Q: The target is a SnoaL-like domain-containing protein.

Target sequence: MNMEDLERRLRVMEDVEEIKRLKARYCAYCDDNYNATAIASLFTEDAVWDGGIRGRADGRQGIHDFFFQASQRLPFAIHMVMNPDIEVNGDTATGSWYLFQACTYAEDNQAIWGSGRYDEEYVRLDGVWMFKHLKLTWFFWTPFEQGWAKAQFS

Starting minibinder sequence: QKLNPEEDEILRRVHKHLRREYEVDITFEDLERAFFAADDPAQMLFDALIAGKQVFAIRHYLR

Computed backbone of the complex, before any changes:
């Protein structure tokens, strides 16, 4: 192997790690009472956040406003993401993840849990990886005491 | 023995990755020494990036 080949492989590895850190920051900001300004800063100006049954937001401002409202409804959330599958192609990338999430709805102080799959697109702009498109497909989103076996959604 | 600018940049990036992702306690100077001592420096760096275990071997390689 020569140093040019090593540098190319190192760049892909660095990009994959930066995308993992981007995803970790997204989860951390969501778990920080859905910090809307911080969450939105991770998305490009024209990005899409598509949460399926949980809603859709278009553009950085739309994403900010969506998560500001989420902060009012969901005083507790924890996002556990796993099984990353990331492919980098120059200044663009795709990634998939599994989500396991617990939260509390402020209304009735109700415990909810769910699981889903993220399918995401990323772009590197001015040396910084950002979300371009985030799609979350839910497997279940249901009260904890009910569980997914009785109803995957309620 | 002296790194050219391209080699220096690459080694600093490798060093950063090893410390950040594997929490390996190795100095940049140790990595530089291993680079010049290796029969195939690029392959040694790649093996370290893949496994992290090679950082331990890098320390003993210098001793």
């Amino acid at each position: 192997m020569n140093m040019e080949d090593l540098e190319r492989r190192l760049r892909v590895m660095e990009d994959v790690e930066e995308i993992k850190r981007l995803k970790a920051r997204y989860c951390a900001y969501c778990d920080d009472n859905y910090n809307a300004t911080a969450i939105a800063s991770l998305f490009t100006e024209d990005a899409v956040w598509d949460g399926g049954i949980r809603g859709r937001a278009d553009g950085r401002q739309g994403i900010h406003d969506f998560f500001f409202q989420a902060s009012q409804r969901l005083p507790f959330a924890i996002h556990m993401v796993m099984n990353p599958d990331i492919e980098v192609n120059g200044d663009t990338a795709t990634g998939s993840w599994y989500l396991f999430q617990a939260c509390t709805y402020a209304e009735d102080n109700q415990a909810i849990w769910g699981s889903g799959r993220y399918d995401e697109e990323y772009v590197r702009l001015d040396g910084v990886w950002m979300f371009k498109h985030l799609k979350l497909t839910w497997f279940f989103w249901t009260p904890f005491e009910q569980g997914w076996a009785k109803a995957q959604f309620s | 023995q002296k790194l050219n600018p391209e080699e220096d940049e690459i080694l600093r990036r490798v060093h950063k990755h090893l410390r950040r992702e594997y929490e390996v306690d190795i100095t940049f100077e140790d990595l530089e020494r291993a680079f010049f001592a290796a029969d195939d420096p690029a392959q040694m760096l790649f093996d370290a990036l893949i496994a992290g275990k090679q950082v331990f071997a890098i320390r003993h390689y210098l001793r």

A: Every structure and outcome here comes from a computational prediction, with nothing measured in a lab.

Q: Binder Glu21, in helix 1, forms a salt bridge with target Arg21 and rests against the like-charged target Glu17. Is predicted binding preserved in the Glu21 to Asp variant?

A: No, it's predicted to be greatly reduced. Asp21 stays near target Glu17 but loses the packing and the salt bridge, and binder Leu49 comes away from target Leu10 and Met13. In this setting, the shorter side chain may keep the repulsion without the attraction. The starting design remains the baseline.

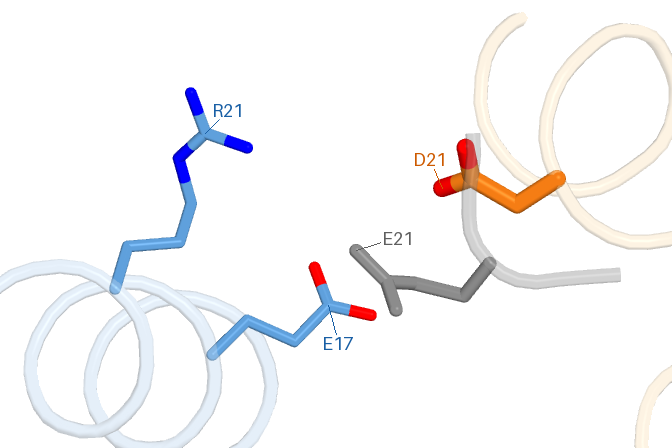
Binder Glu21 to Asp beside target Glu17 and Arg21, with the old side chain gray, the new one orange and target residues blue. In every panel, a dashed line is a polar contact in that particular model; only those that persist from model to model count as bonds in the text.

Q: Binder Asp40, in a loop, only grazes target Met1. What is the expected effect of Asp40 to His?

A: It's expected to diminish binding. His40 has no stable target contact, and contacts elsewhere are both gained and lost, leaving no clear explanation. Asp40 stays.

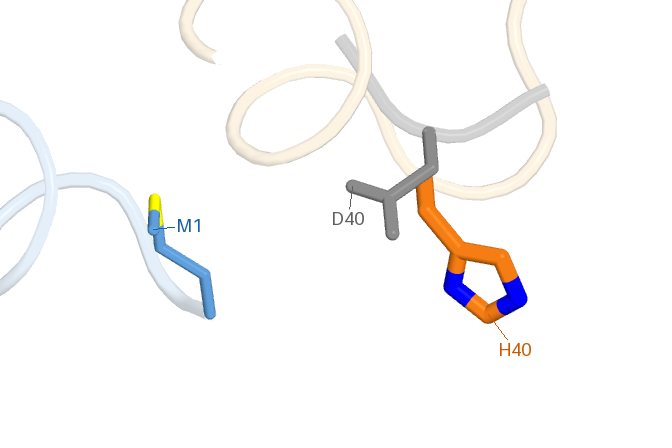
Binder Asp40 to His, with target Met1.

Q: Binder Arg13, in helix 1, forms salt bridges with target Glu7 and Glu14 and lies against target Leu10, with target Arg11 nearby. Does Arg13 to Tyr enhance predicted affinity over the baseline?

A: No, predicted affinity is sharply diminished, and the variant can't be placed reliably on the target. A neutral ring probably cannot replace a positive charge that serves both glutamates. Arg13 is kept.

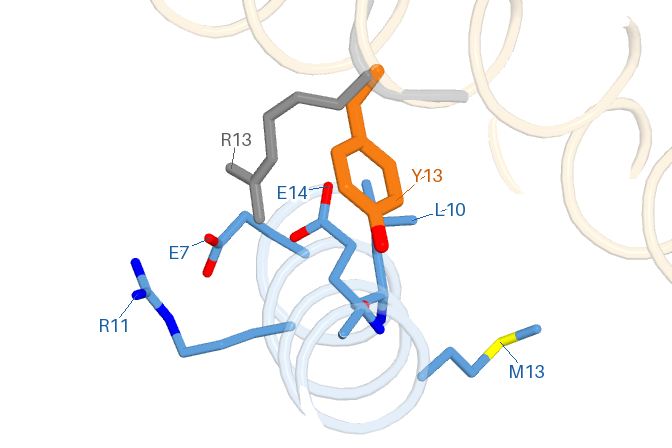
Binder Arg13 to Tyr, laid onto the earlier design's pose, with target Glu7, Leu10, Arg11, Met13 and Glu14.

Q: Binder Ile10, in helix 1, sits against target Met3 and Glu7. Does modelled binding hold up with Ile10 to Met?

A: No, modelled binding is reduced, so Ile10 stays. The methionine keeps both contacts and also reaches target Leu6, while binder Leu45 loses target Met3. The contacts don't explain the drop, though a more flexible side chain may cost more to hold in place.

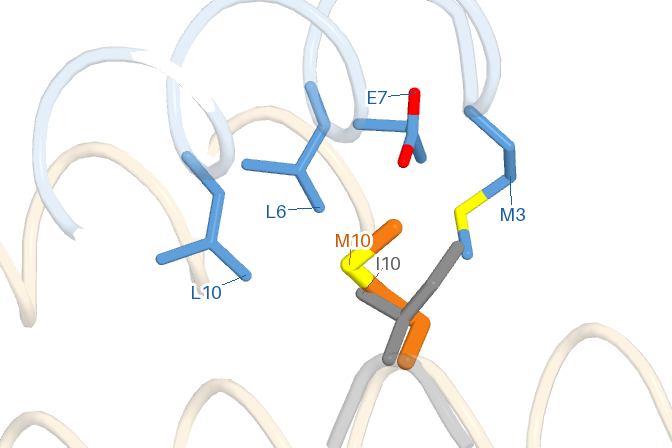
Binder Ile10 to Met, with target Met3, Leu6, Glu7 and Leu10.

Q: Binder His17, in helix 1, only brushes target Met13 and Glu17. What should I expect from His17 to Leu?

A: It's expected to enhance binding, and this variant becomes the baseline. Leu17 settles against target Met13, Glu14 and Glu17. Elsewhere, binder Tyr22 gains target Met13, binder Ala42 reaches target Leu6, and binder Asp40 hydrogen bonds to the backbone of target Met1. Leucine likely suits the nonpolar surface made by the methionine and the carbon stems of the glutamates.

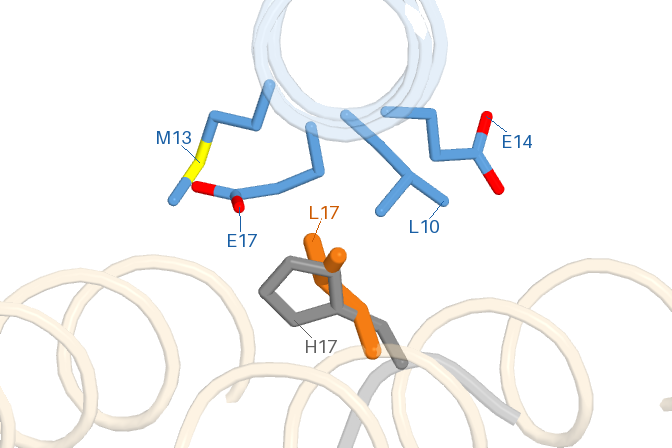
Binder His17 to Leu, with target Leu10, Met13, Glu14 and Glu17.

Q: Binder Leu49, in helix 3, touches target Met13. Does the Leu49 to Lys variant show higher computed affinity than the baseline?

A: No, computed affinity is far lower, and no dependable bound arrangement emerges. The likely cause is a charge placed against a hydrophobic part of the target helix. Leu49 is retained.

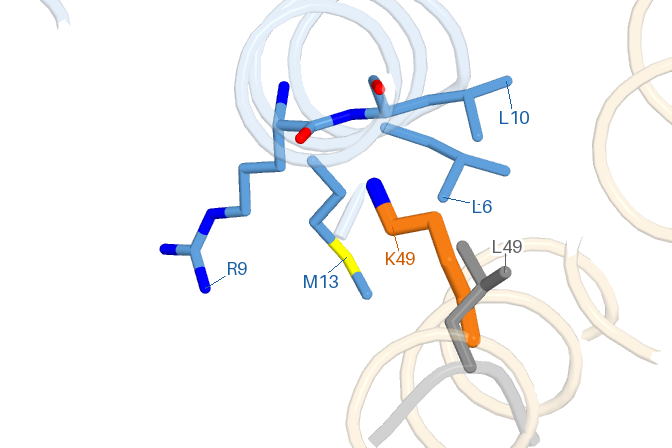
Binder Leu49 to Lys, with target Leu6, Arg9, Leu10 and Met13.

Q: In this baseline, binder Arg13 lies along target Glu7, Leu10 and Glu14, still pairing with both glutamates. Is predicted binding preserved with Arg13 to Trp?

A: No, it's predicted to fall steeply, and the binder's position becomes uncertain. As with tyrosine, a broad aromatic surface seems unable to make up for the salt bridges. The baseline is unchanged.

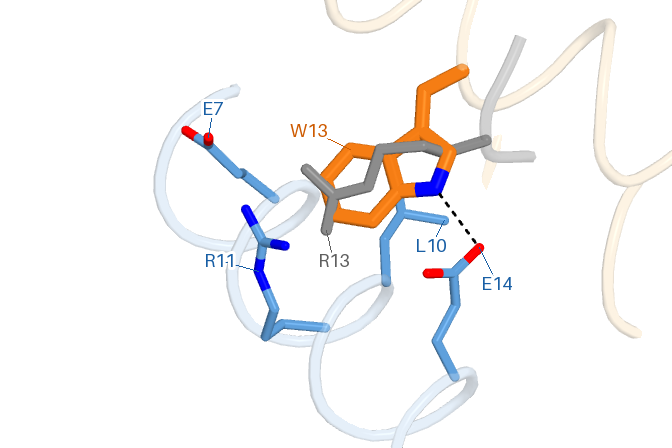
Binder Arg13 to Trp, with target Glu7, Leu10, Arg11 and Glu14.

Q: Binder Leu17 contacts target Met13, Glu14 and Glu17. In short, what is the expected effect of Leu17 to Arg?

A: It's expected to diminish binding greatly. Arg17 forms a salt bridge with target Glu17 and both touches target Met13 and hydrogen bonds to its backbone. However, binder Arg20 loses its salt bridge to target Glu18, and binder Arg13 and Val14 lose packing against target Glu14 and Leu10, respectively. The new polar contacts apparently don't repay that disruption. Leu17 stays.

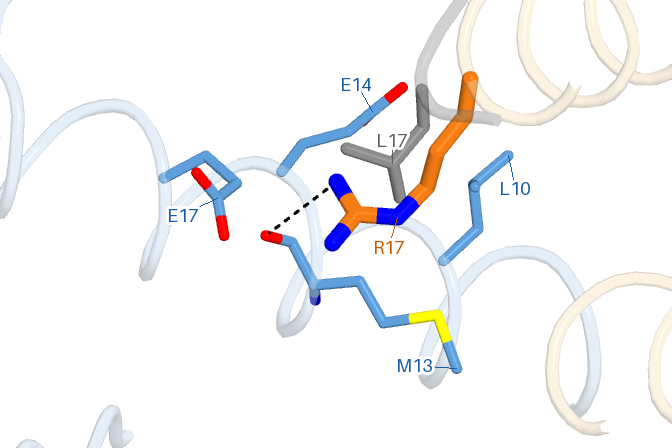
Binder Leu17 to Arg, with target Leu10, Met13, Glu14 and Glu17.

Q: Binder Phe35, in helix 2, leans on target Met3. Does Phe35 to Tyr enhance predicted affinity?

A: No, predicted affinity is comparable. Tyr35 makes the same contact, suggesting that the ring does the packing and the hydroxyl adds little. The baseline keeps Phe35.

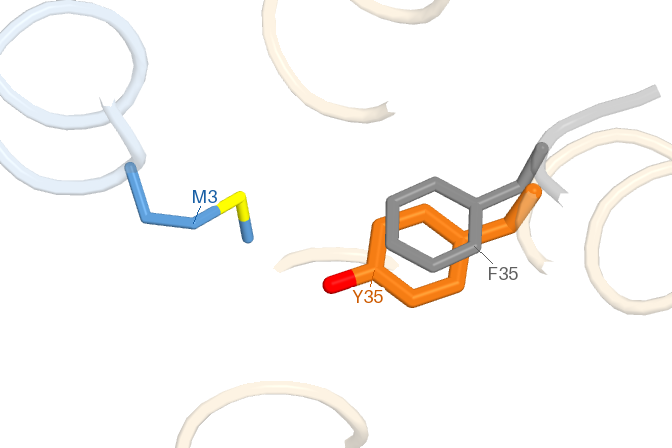
Binder Phe35 to Tyr, with target Met3.

Q: Binder Glu21 now sits near target Glu17 and Glu18, touching the former and pairing with target Arg21. Is modelled binding preserved in the Glu21 to Asn variant?

A: Yes, modelled binding is essentially preserved. Asn21 still touches target Glu17 but has no salt bridge, and binder Arg20 stops resting against target Arg21. Removing attraction and repulsion together may roughly cancel out. The substitution isn't carried forward.

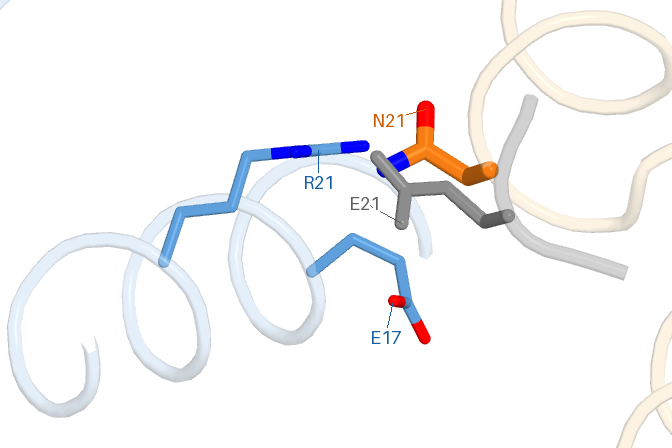
Binder Glu21 to Asn, with target Glu17 and Arg21.

Q: Returning to binder Leu17, against target Met13, Glu14 and Glu17, what is Leu17 to Lys expected to do?

A: It's expected to weaken binding severely. Lys17 keeps only target Met13, and binder Arg13, Val14 and Arg20 lose the same contacts as with arginine. Despite the acidic surroundings, this position seems to need compact nonpolar packing more than a long, positive side chain. Leu17 remains.

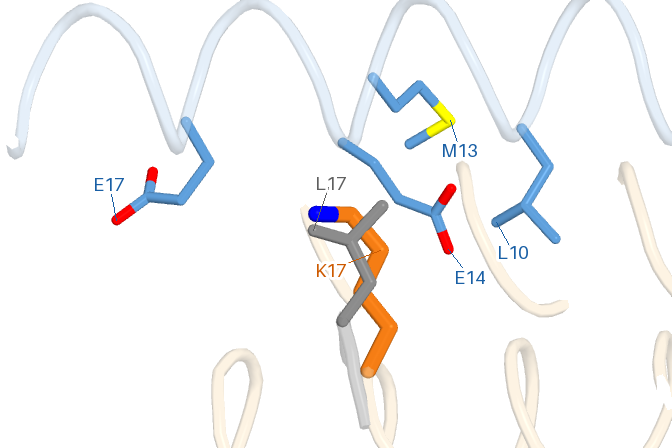
Binder Leu17 to Lys, with target Leu10, Met13, Glu14 and Glu17.

Q: Binder Tyr22, in helix 1, lies against target Met13. Does Tyr22 to Leu raise computed affinity above the baseline?

A: No, computed affinity is diminished. Leu22 makes no lasting target contact, and losses elsewhere include the salt bridge from binder Arg20 to target Glu18 and the contact of binder Phe46 with target Leu6. Leucine probably lacks the ring's reach, so Tyr22 is kept.

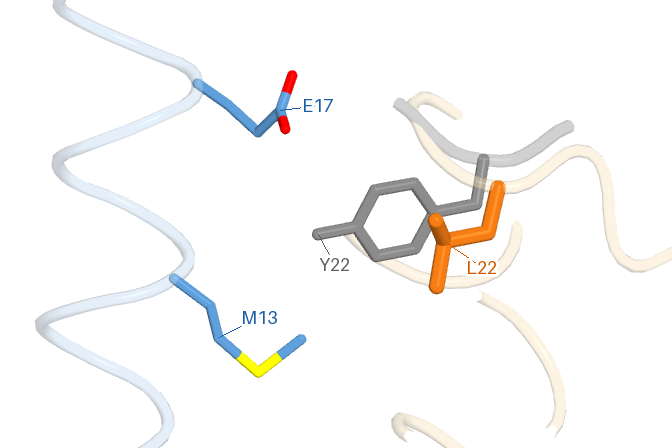
Binder Tyr22 to Leu, with target Met13 and Glu17.

Q: Binder Ala42, in helix 3, nestles among target Met1, Asn2, Met3 and Leu6. Is predicted binding maintained with Ala42 to Leu?

A: Yes, it's predicted to be about the same. Leu42 touches the same residues. Binder Ile10 gains target Leu6 and Leu10, but binder Phe35 loses target Met3, among other shifts. The extra bulk appears to be accommodated without net benefit, and Ala42 stays.

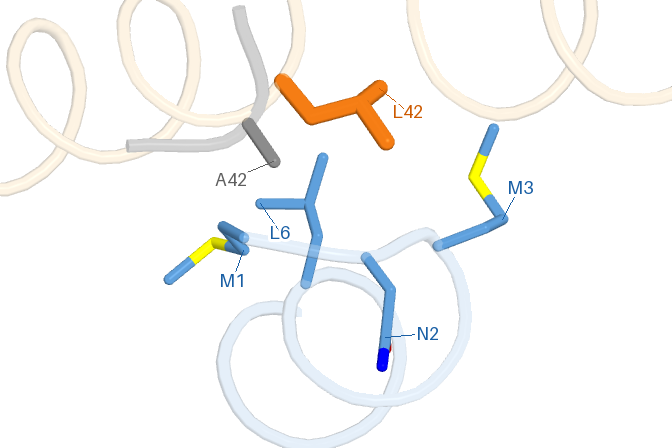
Binder Ala42 to Leu, with target Met1, Asn2, Met3 and Leu6.

Q: Binder Glu21 still touches target Glu17 and pairs with target Arg21, close to target Glu18. What is the expected effect of Glu21 to Asp on the present baseline?

A: It's expected to enhance binding, and Asp21 joins the baseline. It keeps the salt bridge and the contact with target Glu17 but is no longer close to target Glu18, which may ease repulsion. Binder Tyr22 also gains target Glu17. The same substitution fares far worse in the starting design, which differs only at binder position 17, so Leu17 may seat the helix where the shorter acid can reach its partner.

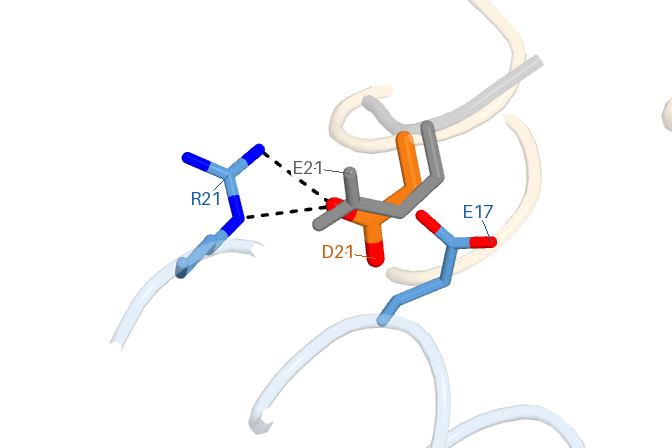
Binder Glu21 to Asp, with target Glu17 and Arg21.

Q: Binder Gln1, in the loop at the chain's start, has no persistent target contact. Does Gln1 to Gly improve predicted affinity?

A: No, predicted affinity is comparable. Glycine makes no stable contact either, probably because this end lies away from the interface. Gln1 stays.

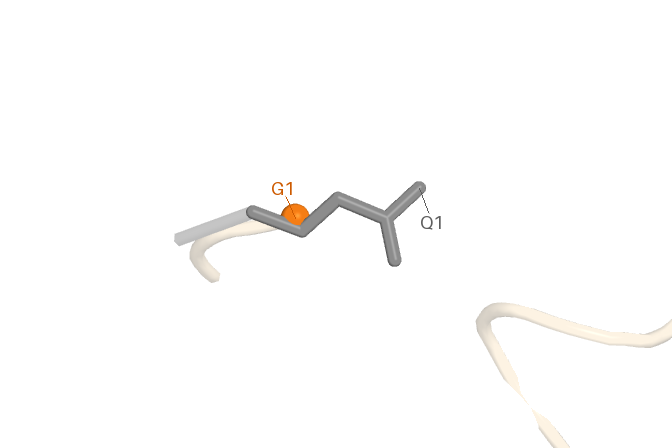
Binder Gln1 to Gly, with no target residue close enough to draw.

Q: Binder Arg13 spans target Glu7, Leu10 and Glu14. Is computed binding preserved in the Arg13 to Leu variant?

A: No, computed binding is much reduced, with no trustworthy placement on the target. Leucine, tyrosine and tryptophan differ in shape but all lack the positive charge, which points to the salt bridges as the important feature. Arg13 is retained.

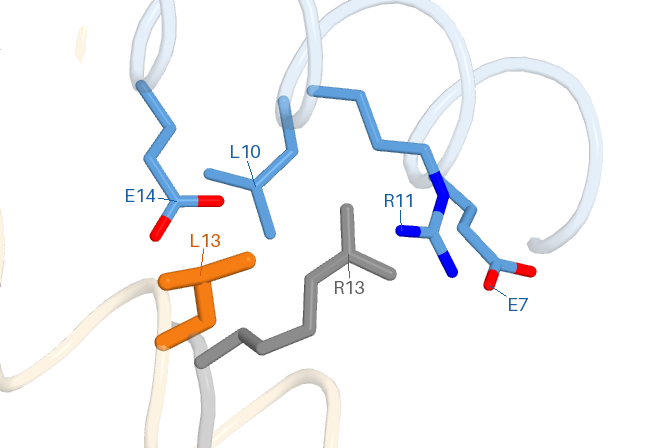
Binder Arg13 to Leu, with target Glu7, Leu10, Arg11 and Glu14.

Q: Binder Ile58, in helix 3, makes no consistent contact with the target. What is the expected effect of Ile58 to Glu?

A: It's expected to enhance binding, and the substitution is carried forward. Glu58 has no stable target contact either, and binder Leu49 loses a contact with target Leu10, so the interface doesn't explain the gain. A charged side chain may simply suit this part of the binder better.

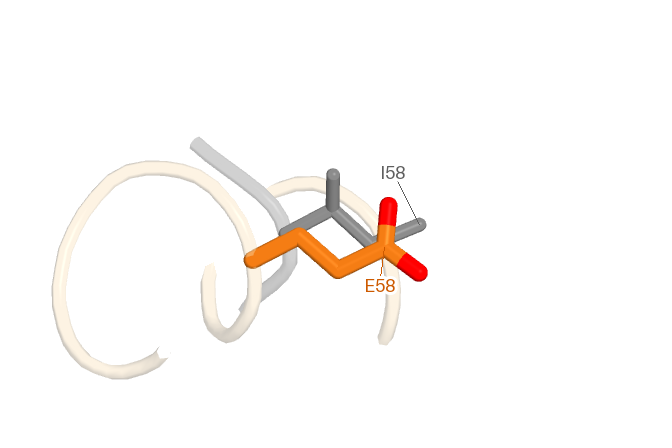
Binder Ile58 to Glu, with no target residue near enough to show.

Q: Which design ranks best overall?

A: The one combining His17 to Leu, Glu21 to Asp and Ile58 to Glu. It's predicted to bind far better than the start, with a confidently modelled interface.

Its sequence: QKLNPEEDEILRRVHKLLRRDYEVDITFEDLERAFFAADDPAQMLFDALIAGKQVFAERHYLR

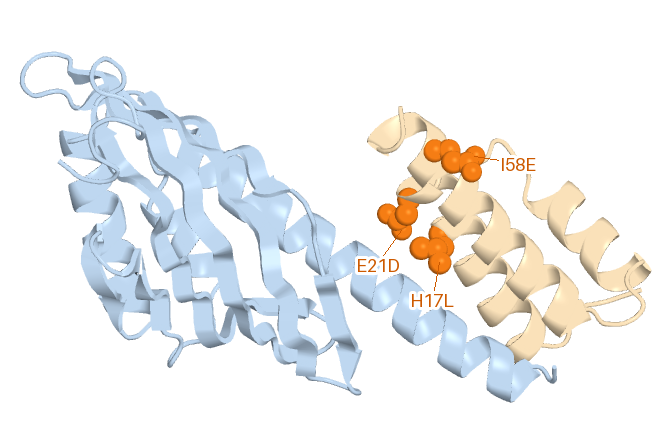
The whole final complex, with the target pale blue, the binder pale orange and side chains that differ from the start as orange spheres.

Q: What does this target want from a binder?

A: The predictions favor nonpolar packing along the target helix, flanked by well-placed salt bridges. On binder helix 1, they favor arginine at 13 for target Glu7 and Glu14, and leucine at 17 and tyrosine at 22 around target Met13. Binder Arg20 pairs with target Glu18, and binder Asp21 with target Arg21, though aspartate is favored only with Leu17 in place.

Nearer the target's N-terminus, binder Ile10, Phe35, Ala42, Leu45 and Phe46 cover target Met1, Met3 and Leu6, while binder Leu49 extends the nonpolar face to target Met13. Tyrosine at binder position 35 and leucine at 42 are tolerated, and glutamate is favored at 58, away from the interface.

On the binder, the predictions disfavor aromatic or aliphatic replacements for Arg13, positive charges at 17 or 49, leucine at 22, methionine at 10 and histidine at 40. They also suggest that nearby target glutamates are not reason enough to add a positive charge where a nonpolar side chain already fits.